The chemical problem at this site is to cover a long, mostly helical surface in which greasy and aromatic side chains are mixed with polar and charged ones. The target is PnuC, the bacterial nicotinamide riboside transporter, and the binder is a 93-residue minibinder that lays two helices against it. All structures and binding effects here are computed rather than measured, and they may be mistaken.

Target sequence: MDPWGWLDQVAQVAIVLLGGGSIWLIGRKESWMRWGYIVGLISQPFWFWAAWRAEQWGLFLLCFWYLYSWSQGIWNYWFKPACPKPD

Starting binder: PEEEEEEEEKEEALDELQEEMQEVAEIMFILAVEIQALENELQAEREKGDGSKKSKKKIKKLKEEIRELMIIHFYLEIEMLGLIDEYLEIKNQ

Each step mutates the running best, initially this starting binder, and is judged against it.

We begin with Q22D, at a first-helix glutamine that hydrogen-bonds to target Q56. My read is that there is probably no real difference in predicted affinity. Aspartate keeps the bond, so a shorter, charged partner seems to serve equally well. The running best is unchanged.

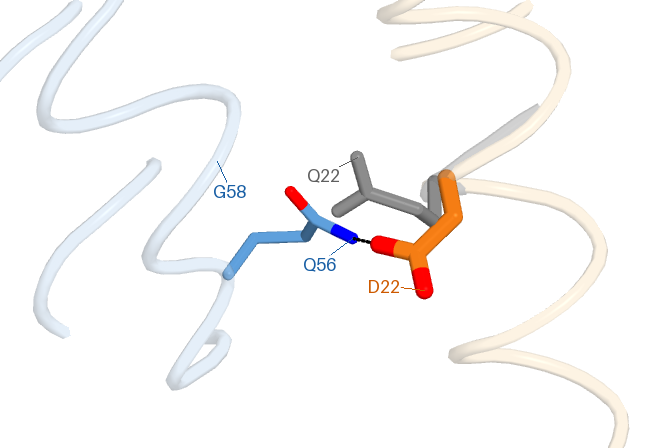
Binder Q22D near target Q56 and G58, with the old side chain gray, the new one orange and target residues blue. These views use one predicted model apiece and draw its polar contacts as dashes; the text goes by what most predictions agree on, which may be fewer bonds.

Next come Q36P, N40G and L81Q. Binder Q36 lies on target W65 and hydrogen-bonds to S69 and Q72, binder N40 also bonds to Q72, and second-helix L81 nestles against target Q12, I15 and W47. The combination is a large predicted loss for binding. Proline and glycine give up those contacts, while Q81 keeps its neighbours but loses a backbone hydrogen bond involving Q12. Two helix-weakening residues and a polar group in a greasy spot are all plausible culprits.

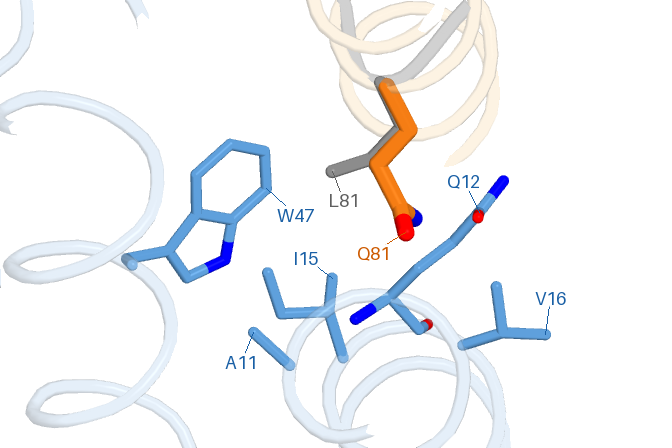
Binder L81Q with target A11, Q12, I15, V16 and W47.

M21V replaces a first-helix methionine resting on target A54 and Q56. The modelled interaction suffers badly. Valine reaches only Q56, and binder Q18 and Q22 lose their hydrogen bonds to A54 and Q56. I suspect methionine's length seats this whole patch, and a short, branched side chain cannot.

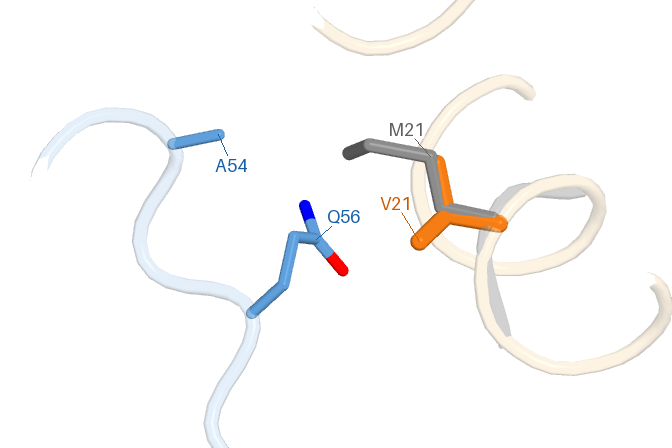
Binder M21V with target A54 and Q56.

Y87M removes a second-helix tyrosine that leans on target A54 and hydrogen-bonds to E55. I read the prediction as a probable loss in affinity. Methionine still meets A54 but lets go of E55, perhaps because a thin chain covers less than a broad ring.

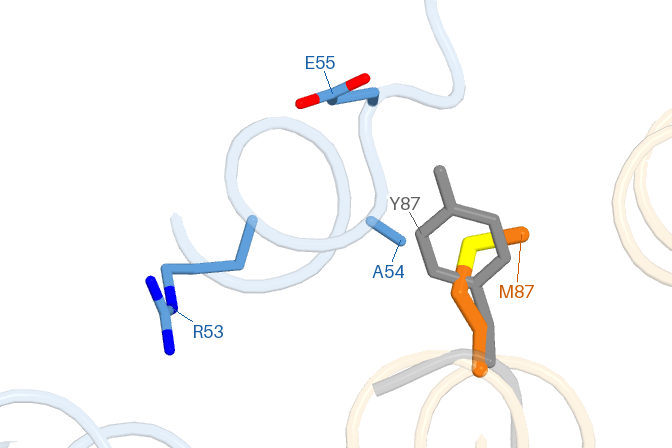
Binder Y87M with target R53, A54 and E55.

Now Q22D is paired with Q18F and I66T. Binder Q18 hydrogen-bonds to the backbone of target A54 and E55, Q22 bonds to target Q56, and I66 has no lasting contact. This is a computed loss for binding. D22 keeps its bond, T66 stays clear, and F18 lies against E55 and Q56 but cannot bond to their backbone. Since Q22D was neutral alone, I lean toward blaming Q18F, though I66T could disturb the binder's fold.

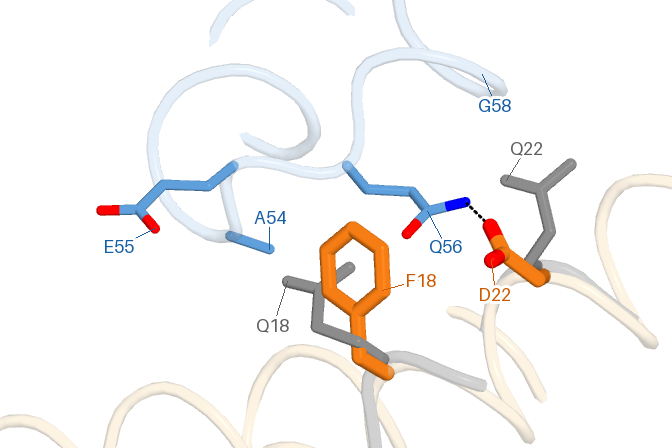
Binder Q18F and Q22D with target A54, E55, Q56 and G58.

F74Y alters a second-helix ring lying across target V16, G19, G20 and I23. The predicted interaction is essentially unaffected. Tyrosine covers the same glycine patch and hydrogen-bonds to the V16 backbone, which may just repay the cost of burying its hydroxyl. Phenylalanine stays.

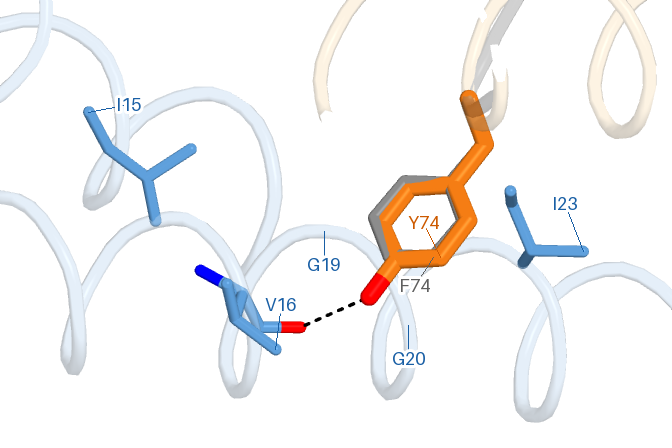
Binder F74Y with target I15, V16, G19, G20 and I23.

Q43R changes a glutamine late in the first helix that touches target N76 and hydrogen-bonds to Y77. My read here is a probable drop in computed affinity. Arginine keeps N76, but the Y77 bond passes to binder R46. Extra positive charge near target K80 may be unwelcome.

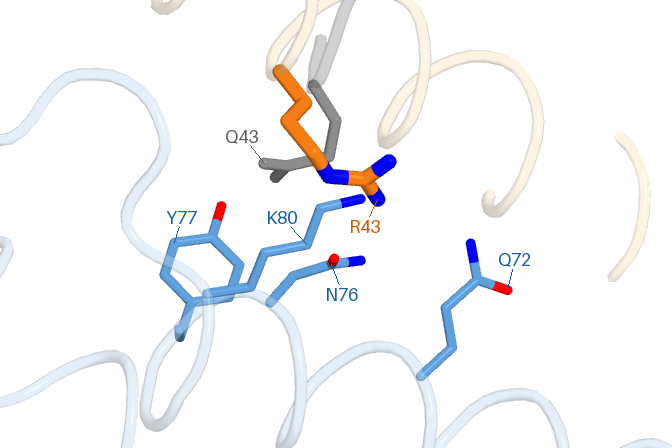
Binder Q43R with target Q72, N76, Y77 and K80.

E39Q neutralizes a nearby glutamate that only grazes target Y37 and Y77. It is a predicted loss for binding. Glutamine gains a hydrogen bond to Y37, but binder Q43 loses its bond to Y77 and binder V33 slips off target W65. The new bond may come at the price of a shifted helix.

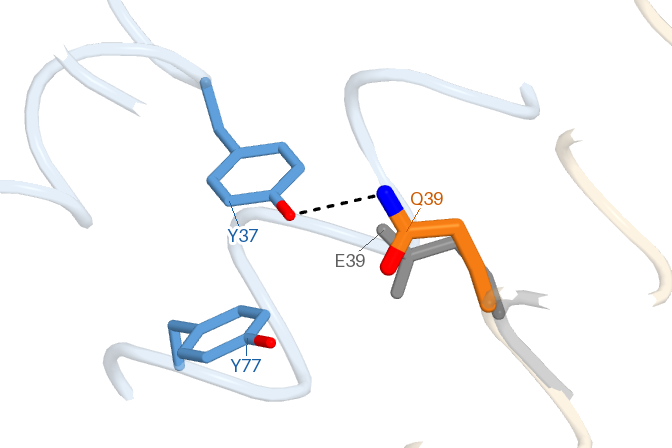
Binder E39Q with target Y37 and Y77.

The next step combines M28R, A32Q and E77L. Binder M28 rests on target Y66, A32 skims target W65 and Y66, and E77 lies against target W47. The modelled interaction suffers heavily. R28 makes a backbone hydrogen bond with Y66, Q32 reaches Y66 and S69, and L77 adds target I15, yet binder V33 and Q36 come off W65. Crowding may lift the first helix, though no mutation is tested separately.

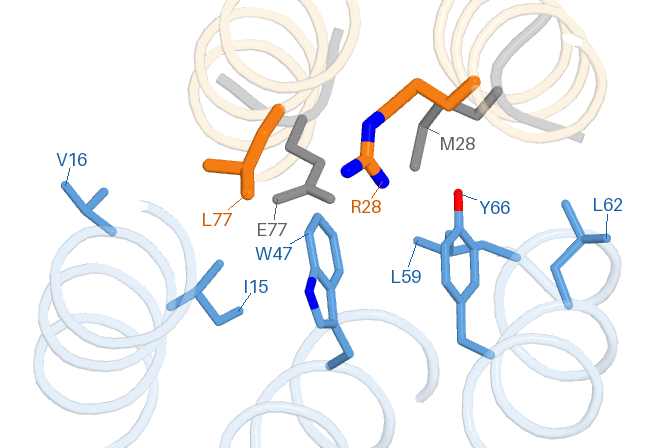
Binder M28R and E77L with target I15, V16, W47, L59, L62 and Y66.

Then come A32F, R46M and K91D, replacing that same alanine, an arginine against target Y77 and a lysine salt-bridged to target E55. I read this as a probable large loss in predicted affinity. F32 meets target W65, Y66 and S69, but binder Q36 leaves W65, and M46 and D91 hold nothing. Bulk at 32 is again suspect, as is swapping a salt bridge for like charges.

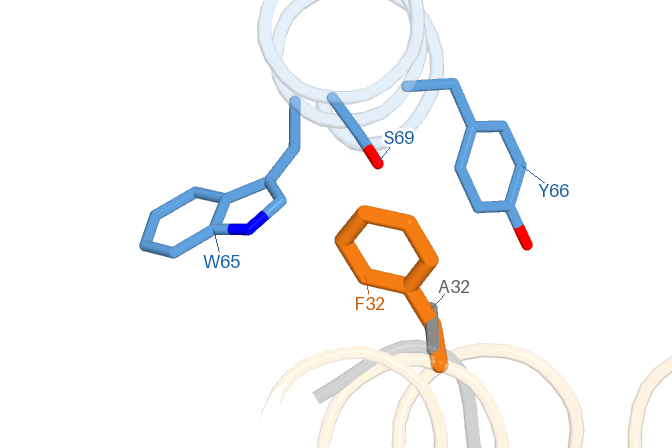
Binder A32F with target W65, Y66 and S69.

Q43H, D50N and L88I alter the glutamine on target N76 and Y77, a loop aspartate brushing target K85, and a leucine against target D8 and R53. Together they are a computed loss for binding. H43 touches both its partners without the hydrogen bond, N50 makes no contact, and I88 keeps only R53. These small losses may add up.

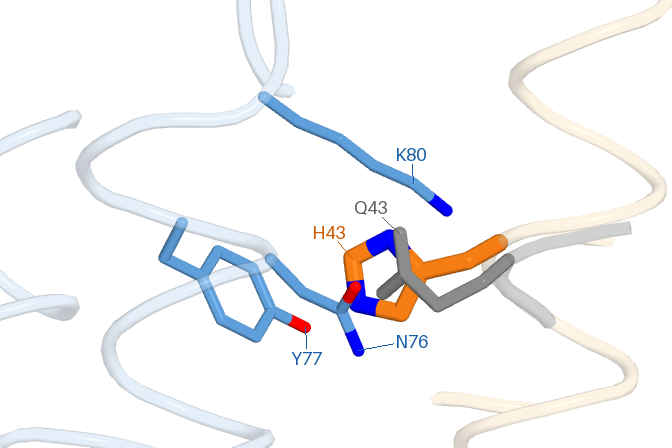
Binder Q43H with target N76, Y77 and K80.

E2P changes a glutamate at the start of the first helix, away from the target. The predicted interaction benefits, and this becomes the running best. Proline makes no contact either, so the interface offers no explanation, although proline is often comfortable in a helix's first turn.

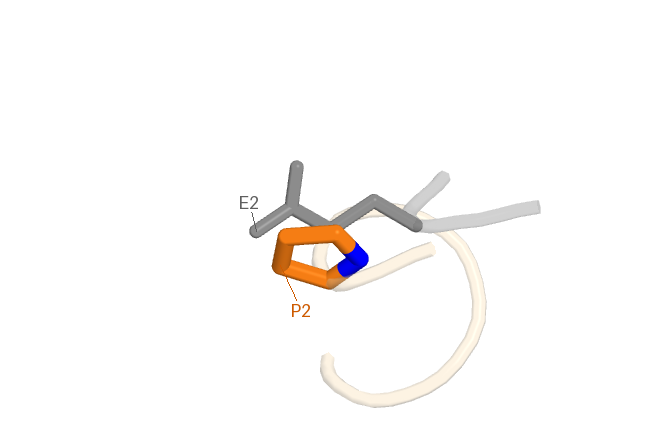
Binder E2P, with no target residue close enough to draw.

D85Y replaces a second-helix aspartate at the fringe of target Q9 and Q12. My read is probably no real change in modelled affinity. Tyrosine is just as peripheral, so its ring apparently finds little to cover, and it is not kept.

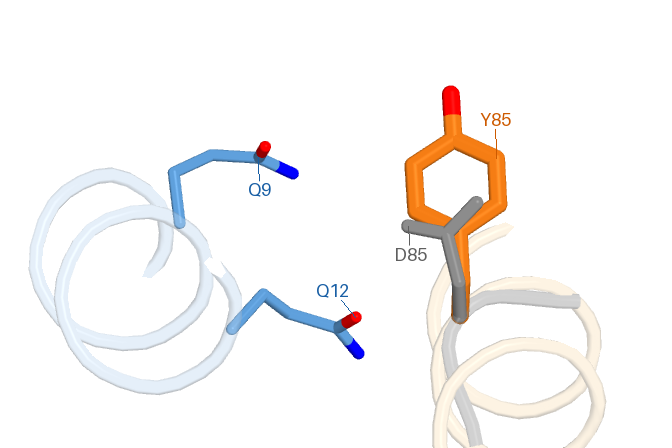
Binder D85Y with target Q9 and Q12.

F29R, Q36E and L88F follow. Binder F29 sits on target L62 and W65, Q36 contacts target W65, S69 and Q72, and L88 meets target D8 and R53. The set is a predicted loss for binding. E36 preserves its contacts and F88 adds target A54, but R29 and binder V33 both lose W65. Charge on this hydrophobic patch is my main suspect, though it is not isolated.

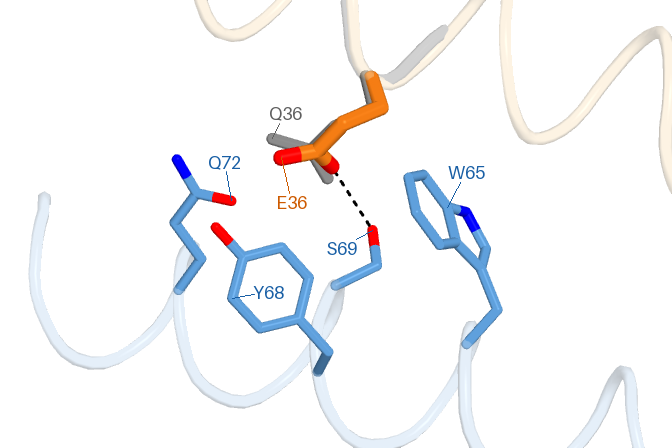
Binder Q36E with target W65, Y68, S69 and Q72.

Next are E47D, R67H and Y87W. Binder E47 salt-bridges to target K80, R67 touches target G27, and Y87 holds target A54 and E55. The computed interaction benefits, and all three join P2 in the running best. D47 retains the bridge, H67 adds packing and a hydrogen bond to the backbone of target I23, and W87 covers A54 and E55 without tyrosine's hydrogen bond. Closer fit at 67 or a broader ring at 87 could be responsible, but the credit cannot be divided.

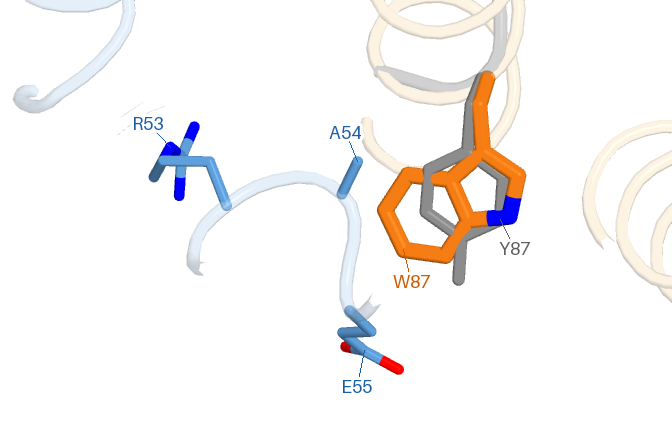
Binder Y87W with target R53, A54 and E55.

Q43Y comes with K58L and K63H. Binder Q43 touches target N76 and now hydrogen-bonds to both Y77 and K80, while neither lysine has a steady partner. I read this as probably no real difference in predicted affinity. Y43 trades its bonds for packing on target Q72, N76 and Y77, H63 meets target G27 and bonds to the I26 backbone, and L58 stays clear. Gains and losses may cancel, and the running best stands.

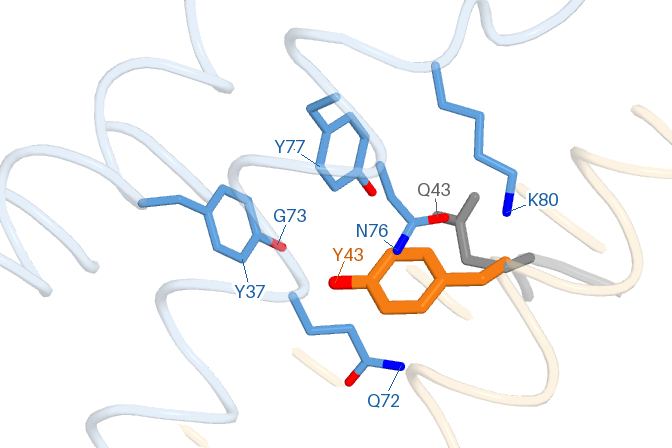
Binder Q43Y with target Y37, Q72, G73, N76, Y77 and K80.

H73Y replaces a second-helix histidine that both lies against and hydrogen-bonds to target Y66. It is a large predicted loss for binding. Tyrosine still touches Y66, but the bond disappears and binder M28 loses contact with that ring. Although binder E77 gains a bond to target W47, the larger side chain probably spoils a snug fit.

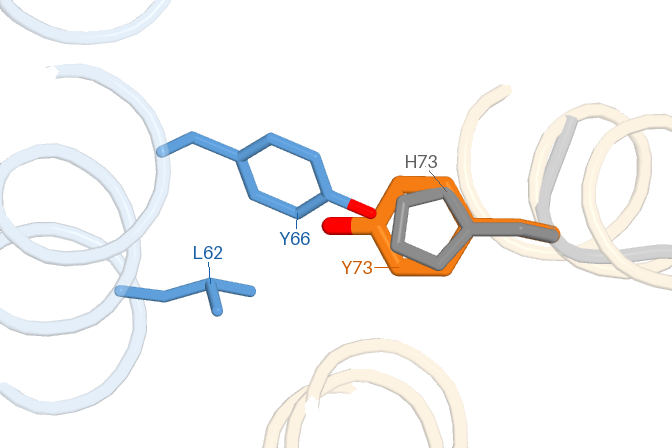
Binder H73Y with target L62 and Y66.

The best design overall carries E2P, E47D, R67H and Y87W. It is predicted to bind better than the start, with a confidently modelled interface.

Final binder: PPEEEEEEEKEEALDELQEEMQEVAEIMFILAVEIQALENELQAERDKGDGSKKSKKKIKKLKEEIHELMIIHFYLEIEMLGLIDEWLEIKNQ

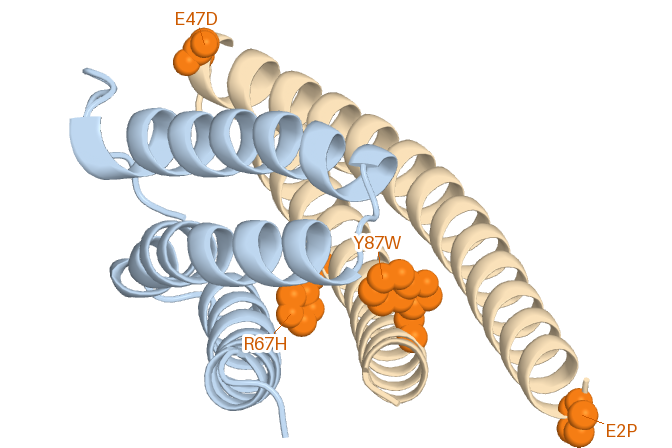
The final complex, with the target pale blue, the binder pale orange and side chains that differ from the start as orange spheres.

The predictions favor a close-fitting hydrophobic centre: binder M28, F29 and V33 on target L62, W65 and Y66, phenylalanine or tyrosine at 74 over the target's glycines, and L81 against target I15 and W47. The clearest single preferences are a long methionine at 21 and a compact, hydrogen-bonding histidine at 73.

Around that centre, they favor polar side chains at binder 18, 22, 36 and 43, glutamate at 39, an acid at 47 facing target K80, and a broad aromatic at 87. Proline at 2 helps, and histidine at 67 belongs to a favored combination. Avoid shortening 21, enlarging 73 or placing arginine at 43. On the weaker evidence of combined mutations, also avoid bulk at 32, charge at 28 or 29, and proline or glycine midway along the first helix.